Nanobody design against the bacterial ATP synthase epsilon chain

A phenylalanine on a beta strand is the landmark of this site on the epsilon chain of bacterial ATP synthase. Around it lie a tyrosine, leucines, prolines and acidic residues. The binder is a nanobody of 118 residues, numbered sequentially along its chain rather than by an antibody convention. All structures and binding outcomes here come from computation, and none has been measured.

Target sequence: MKLQILTPKKVVLEEEIESITAPAKDGEITVLAHHTPLFTLLKEGIVKIKHDAKETFLSIGSGYLETDGKKVYLLVSSAYHQDEIDESELTKAHEEAKKKVKEAPTDKERHEAMATLRKSLIDIKLLQKVKKTKRSI

Starting nanobody: QVQLVQSGGGLVQAGGSLRLSCAASVRTFSTYIMGWYRQAPGKQRELVADINRRSMTIYADSGKGRFTISRDNAKNTVYLQMNRLKPEDTAVYYCHAFLWRGGIRSAWGQGTQVTVSS

Computed backbone of the complex, before any changes:
């Protein structure tokens, strides 16, 4: 089954896969080959991809999942592969987001800062999953 | 830049129907994800329905079974048929266009007031 993960700026991932698990609006879903056609909303969260008995994780923003059973498209606002995470930069970005929420001068700026903070927590969660996987091996 | 021009709103009694229209100013209309959103006073803008380039649809629970999104790619127009309208459907309705290729292209229509009286 062919997967493409797209952000507005680029194709983030293009792979032949066995399955993808994604955070749909109504709960986590897993798409396998020959899945019935599907068009659904995705919320921000962690995507798990299985290929050749390996698991790969990505952090995604909100968007859409589309499939016809042969191809799967993830159309998301952002996507970061597990190997793209820099722990020191992530920690710094998280602390800056917390500060922006605390110091936001308007409700609009506070709402935007809260979204950034929430995304940074998802990225931290992704990093923790990658560390746990490596320690188990 | 996509420009979206909406029509078809107004005042209707509860149980009535309205059809909203949104015309787009682009030749590549068929490549866009089109949608309808609404905003009641004091509330955040919320999804009503989306339709992708393959005419597959997503509906919010609030309008599921009563509302139908459709598109006519020959006329560059998206529609929202709203049946069995309720007072809680009263809001400003916004057309939305979204494209993935060549960077984000996102645009909103001017808004159309829908008022449902009891």
């Amino acid at each position: 089954m062919k997967l493409q993960i797209l952000t507005p700026k680029k194709v983030v991932l293009e792979e032949e896969i066995e399955s993808i698990t994604a955070p749909a609006k109504d709960g986590e879903i897993t798409v396998l080959a020959h899945h019935t056609p599907l068009f659904t909303l995705l919320k921000e969260g962690i995507v798990k991809i299985k290929h050749d008995a390996k698991e790969t994780f990505l952090s995604i923003g909100s968007g859409y999942l589309e499939t016809d059973g042969k191809k799967v498209y993830l159309l998301v606002s952002s996507a970061y592969h597990q190997d793209e995470i820099d722990e020191s930069e992530l920690t710094k970005a998280h602390e800056e987001a917390k500060k922006k929420v605390k110091e936001a001068p308007t409700d609009k700026e506070r709402h935007e800062a809260m979204a950034t903070l929430r995304k940074s927590l998802i990225d931290i969660k992704l990093l923790q999953k990658v560390k746990k996987t490596k320690r188990s091996i | 830049q996509v420009q979206l021009v909406q029509s078809g709103g107004g005042l209707v009694q509860a149980g009535g129907s309205l059809r909203l229209s949104c015309a787009a100013s682009v030749r590549t209309f068929s490549t866009y994800i089109m949608g309808w959103y609404r905003q009641a006073p004091g509330k955040q803008r919320e999804l009503v329905a989306d339709i992708n380039r393959r005419s597959m649809t997503i509906y919010a629970d609030s309008g599921k079974g009563r509302f139908t999104i459709s598109r006519d790619n020959a006329k560059n127009t998206v529609y929202l048929q709203m049946n069995r309208l309720k007072p809680e459907d009263t809001a400003v309705y916004y057309c939305h266009a979204f494209l993935w290729r060549g960077g984000i292209r996102s645009a909103w229509g001017q808004g159309t007031q829908v008022t449902v009286s009891s």

In the starting model, the nanobody's CDR2 loop covers the target's Phe39 and Tyr64 and reaches its Glu66 and Asp68, while CDR3 meets the target's Pro8 and Leu75. Every change is made in the nanobody, and each trial is built on and compared with the best design so far.

What does I58L, in CDR2, do to the starting design?

Prediction: The change is predicted to be deleterious. Ile58 lies against the target's Phe39, Thr40, Leu41 and Tyr64, whereas the leucine variant cannot be placed reliably on the target. Leucine is just as hydrophobic but branches farther from the backbone, which suggests that shape matters here. Ile58 stays.

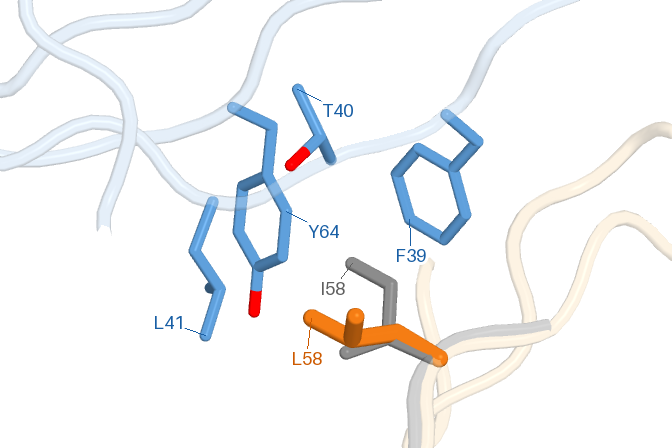
I58L, laid onto the earlier design's pose, with the old side chain in gray, the new one in orange and the target's Phe39, Thr40, Leu41 and Tyr64 in blue. Dashes in these pictures mark polar contacts in a single prediction; the text counts only contacts that most of the models share.

How does R53N, also in CDR2, fare?

Prediction: It is predicted to be harmful. The nanobody's Arg53 forms a salt bridge with the target's Glu66, and with asparagine no dependable binding geometry emerges. A short, neutral side chain probably leaves that carboxylate without its charged partner. The change is dropped.

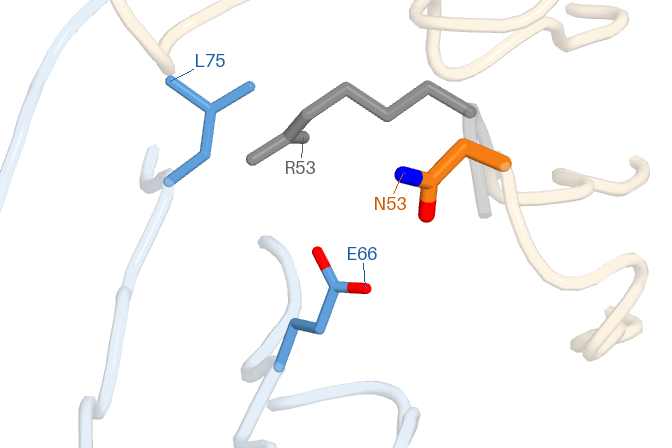
R53N beside the target's Glu66 and Leu75.

What follows from T57Y in the same loop?

Prediction: A deleterious effect is predicted. Thr57 only grazes the target's Phe39, yet the tyrosine variant has no well-defined placement. The large ring may be hard to accommodate, though so faint a contact explains little. Threonine remains.

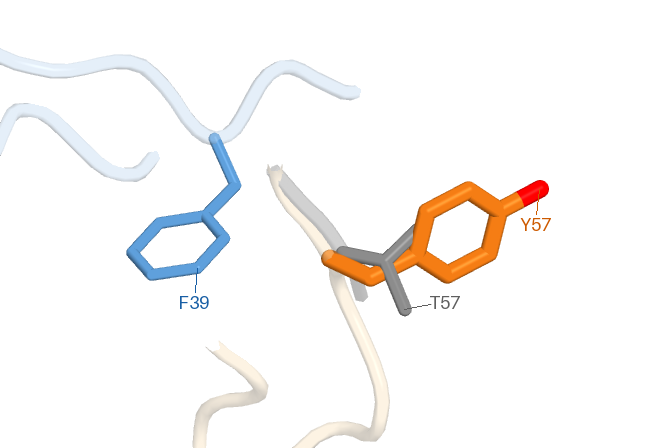
T57Y near the target's Phe39, with the variant laid onto the earlier design's pose.

What happens with R53K?

Prediction: This change is predicted to be harmful. Lysine keeps the positive charge, but the model that paired Arg53 with the target's Glu66 gives way to an uncertain one. Arginine's longer reach and flat, hydrogen-bonding guanidinium group may count for more than charge alone. Lysine is not adopted.

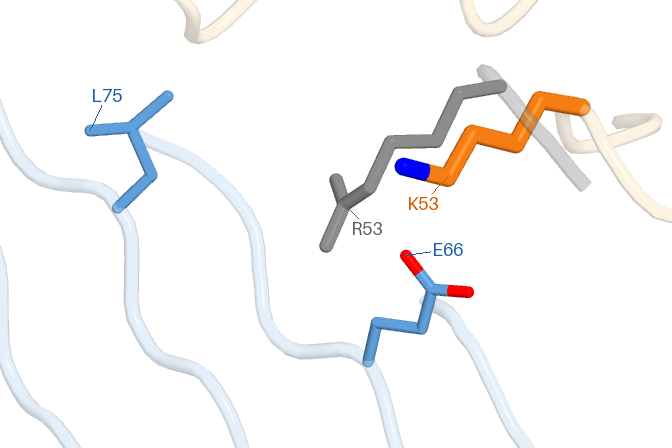
R53K shown with the target's Glu66 and Leu75.

And what of R53F?

Prediction: Phenylalanine is predicted to be deleterious. Its ring can neither pair with the charge of the target's Glu66 nor donate a conventional hydrogen bond, and the complex is not confidently modelled. Losing the salt bridge with nothing to replace it is a likely cause. Arg53 is retained.

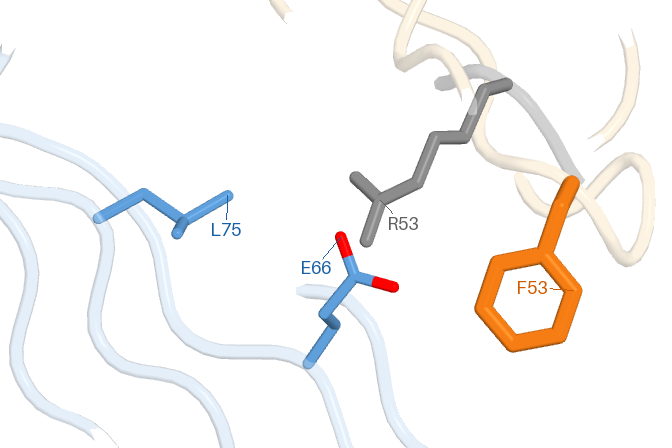
R53F with the target's Glu66 and Leu75 drawn.

How does I58S/W100L/G103Y, spanning CDR2 and CDR3, compare?

Prediction: The combination is predicted to be harmful. Before it, Ile58 covers the target's Phe39 patch, Trp100 rests on the target's Leu75, and Gly103 makes a backbone hydrogen bond with the target's Pro8. Afterward no reliable arrangement is found. Two hydrophobic side chains shrink and a flexible glycine gains a ring, but the blame cannot be assigned to any one change. All are discarded.

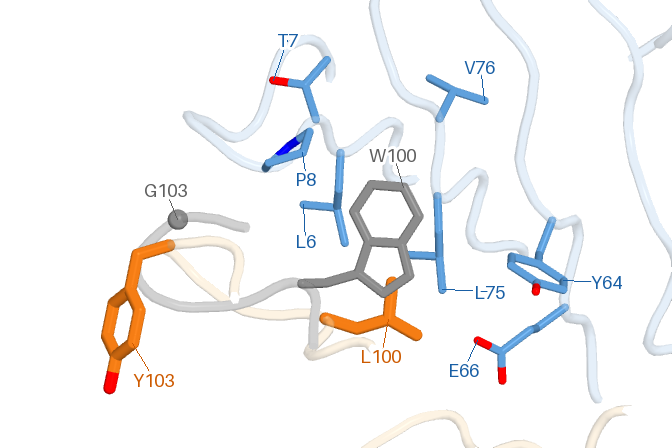
W100L/G103Y, laid onto the earlier design's pose, among the target's Leu6, Thr7, Pro8, Tyr64, Glu66, Leu75 and Val76.

What is the effect of G103R, in CDR3?

Prediction: It is predicted to be deleterious. Gly103 bonds to the target's Pro8 backbone to backbone, and the arginine variant lacks a trustworthy placement. Glycine allows close approach and unusual backbone angles, either of which a side chain could obstruct. Glycine stays.

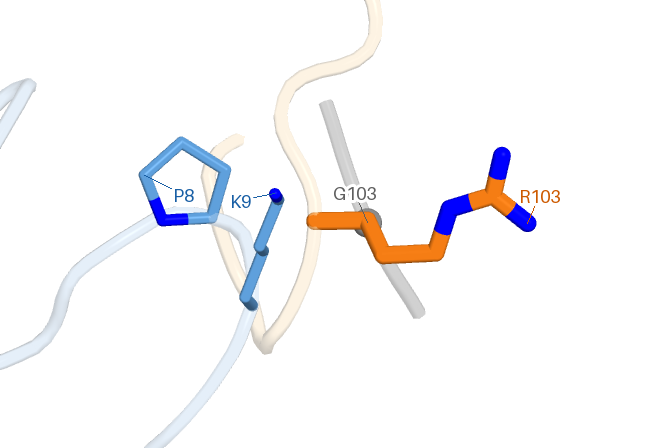
G103R by the target's Pro8 and Lys9, with the variant laid onto the earlier design's pose.

What does G103K do?

Prediction: A harmful result is predicted. With lysine in place of the glycine that bonds to the target's Pro8, the nanobody's position is again uncertain. Crowding may be responsible, and both lysine and arginine also bring positive charge near the target's Lys9. The starting design remains the best design so far.

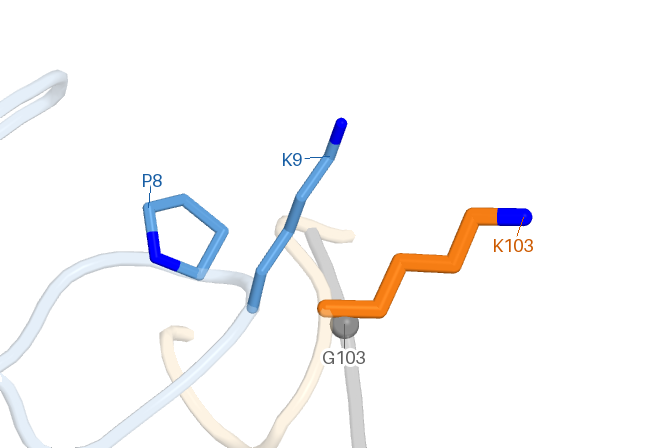
G103K, laid onto the earlier design's pose, next to the target's Pro8 and Lys9.

What comes of D50M, in CDR2?

Prediction: The change is predicted to be beneficial. Asp50 lies against the target's Phe39 and Tyr64 and hydrogen-bonds to the tyrosine. Met50 gives up that bond but keeps contact with both rings. A flexible, nonpolar side chain probably suits this aromatic surface better than a carboxylate, which is costly to strip of water. D50M is carried forward.

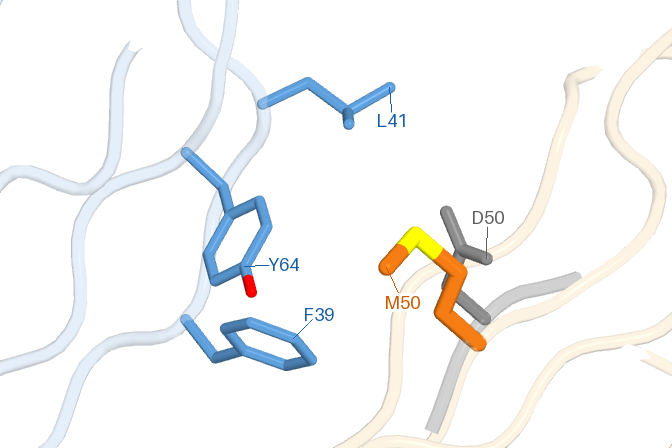
D50M with the target's Phe39, Leu41 and Tyr64.

How does F98T, in CDR3, fare?

Prediction: It is predicted to be helpful. Phe98 only brushes the target's Tyr64, and Thr98 lightly touches both Tyr64 and Leu75. The gains appear elsewhere: the nanobody's Ile33 gains contact with the target's Phe39, while its Ile104 packs against the target's Leu6 and forms a backbone hydrogen bond with Thr7. Removing the ring may let CDR3 settle closer. F98T joins D50M.

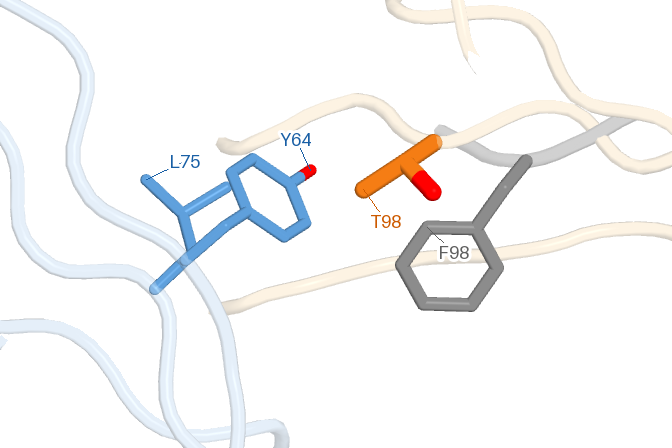
F98T near the target's Tyr64 and Leu75.

What happens with N52T, in CDR2?

Prediction: Threonine is predicted to be strongly deleterious. Asn52 touches the target's Phe39 and Glu66 and hydrogen-bonds to the glutamate, while the variant yields no convincing complex. Threonine is polar too, but its hydroxyl sits closer to the backbone and may not reach. Asn52 is kept.

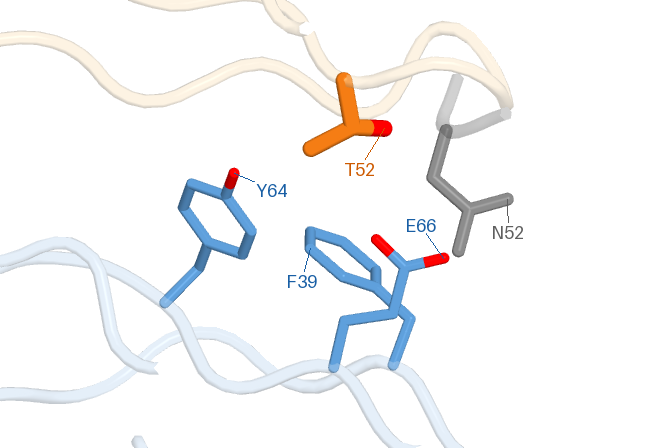
N52T with the target's Phe39, Tyr64 and Glu66.

What does T57L do?

Prediction: The change is predicted to be neutral. Leu57, like Thr57, only skims the target's Phe39, so its extra hydrophobic surface apparently finds little use. The position tolerates leucine where it did not tolerate the bulkier tyrosine. The best design so far keeps threonine.

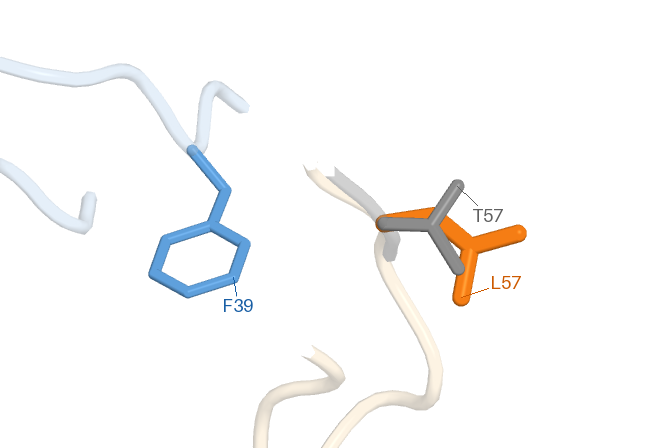
T57L alongside the target's Phe39.

How does R53S/M56Q/W100R, spanning CDR2 and CDR3, compare?

Prediction: Together the changes are predicted to be beneficial. Ser53 makes no lasting target contact, so the salt bridge from Arg53 to the target's Glu66 is gone. Arg100 forms one with Glu66 instead, while lying along the target's Leu6, Tyr73 and Leu75 as Trp100 does in the best design so far. Met56 touches the target's Pro37, Leu38 and Phe39; Gln56 loses Leu38 but adds a hydrogen bond to the Pro37 backbone. Elsewhere, the nanobody's Ile33 loses contact with Phe39, and its Asn52 stops packing against Glu66 but keeps the hydrogen bond.

Handing Glu66 to another arginine could explain why Arg53 is dispensable here although its single replacements fare worse. No trial isolates these changes, so the credit belongs to the set, and all are carried forward.

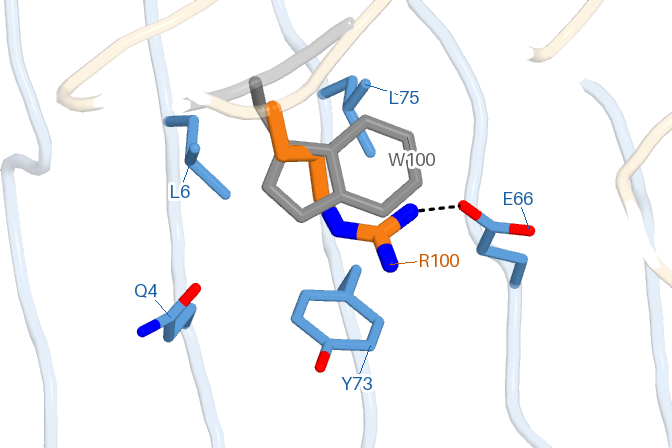
W100R among the target's Gln4, Leu6, Glu66, Tyr73 and Leu75.

What is the effect of N52Y?

Prediction: It is predicted to be very harmful. Asn52 rests on the target's Phe39 and bonds to its Glu66, but the tyrosine variant cannot be positioned with confidence. The ring is probably too large for the space and carries its hydroxyl too far out. The change is rejected.

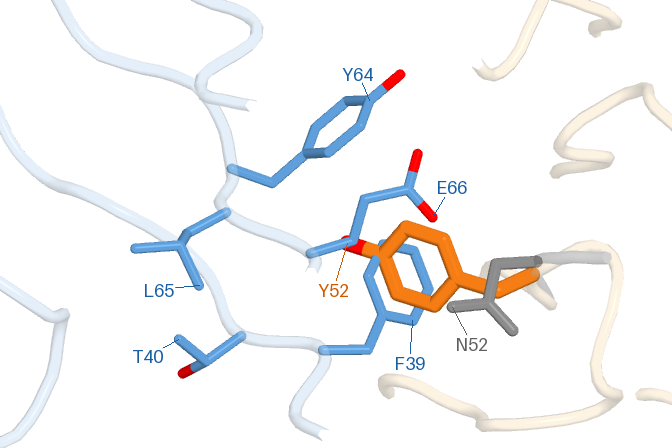
N52Y, laid onto the earlier design's pose, with the target's Phe39, Thr40, Tyr64, Leu65 and Glu66.

What follows from M50D?

Prediction: A strongly deleterious effect is predicted. Met50 covers the target's Phe39 and Tyr64, and restoring aspartate leaves the complex poorly defined. This agrees with D50M and supports the inference that these rings favor a nonpolar neighbor over a charged one. Met50 stays.

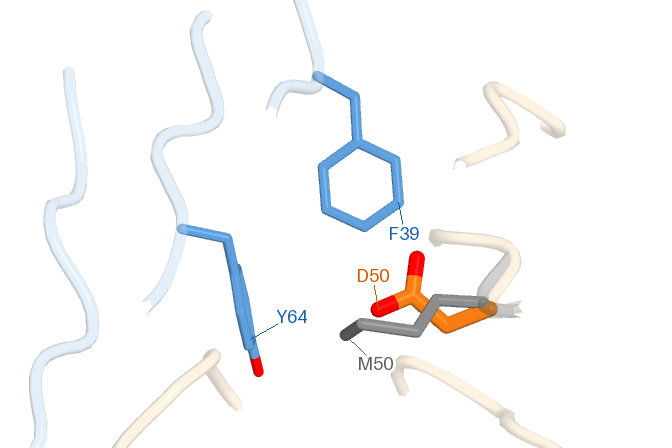
M50D against the target's Phe39 and Tyr64, with the variant laid onto the earlier design's pose.

How does N52G fare?

Prediction: Glycine is predicted to be very harmful. It removes the side chain that meets the target's Phe39 and Glu66, and no credible binding arrangement results. Taken with threonine and tyrosine, this suggests that both the size of asparagine and the placement of its amide matter. Asn52 remains.

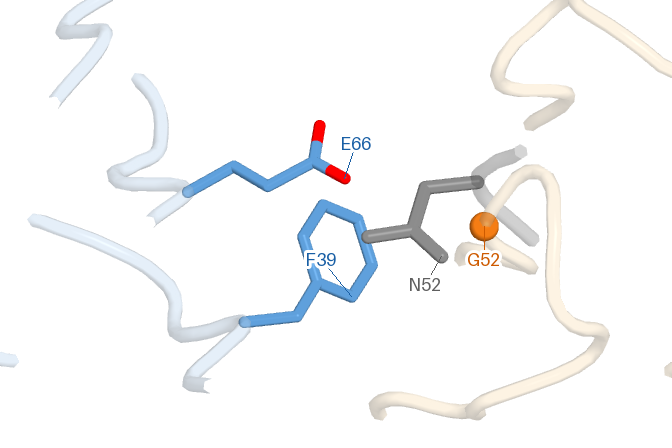
N52G beside the target's Phe39 and Glu66.

The best design overall carries D50M/R53S/M56Q/F98T/W100R. It is predicted to bind far better than the starting design, although its modelled interface is only moderately confident.

Final nanobody: QVQLVQSGGGLVQAGGSLRLSCAASVRTFSTYIMGWYRQAPGKQRELVAMINSRSQTIYADSGKGRFTISRDNAKNTVYLQMNRLKPEDTAVYYCHATLRRGGIRSAWGQGTQVTVSS

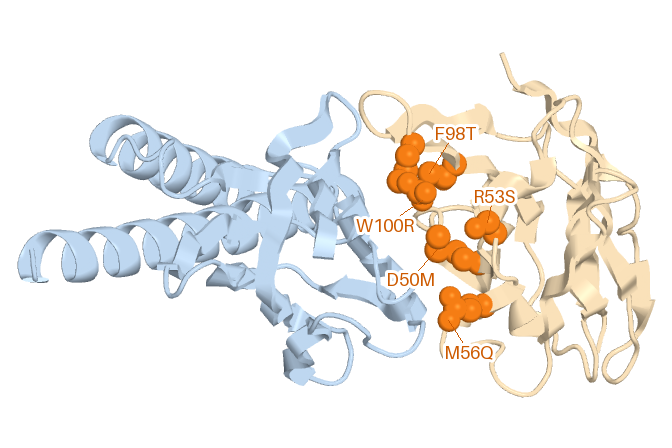
The whole final complex, with the target in pale blue, the nanobody in pale orange and the side chains that differ from the start as orange spheres.

For this target, the predictions favor nonpolar cover for Phe39, Leu41 and Tyr64. The nanobody supplies it through Met50 and Ile58, with Ile33 and Leu47 alongside. They also favor an asparagine at nanobody position 52 and an arginine as partners for the target's Glu66. That arginine sits at position 100 in the final design, where it also lies along the target's Leu6, Tyr73 and Leu75, and it comes as a set with Ser53 and Gln56.

In CDR3, the favored design has a small threonine at 98, glycine at 103, and Ile104 bonded to the backbone of the target's Thr7. At the edges, its Arg54 meets the target's Pro37 and Asp68, and its Asp61 pairs with the target's Lys25, though neither position is varied. The predictions argue against aspartate at nanobody position 50, replacing Asn52, tyrosine at 57, leucine at 58, long basic side chains at 103, and leaving the target's Glu66 without an arginine.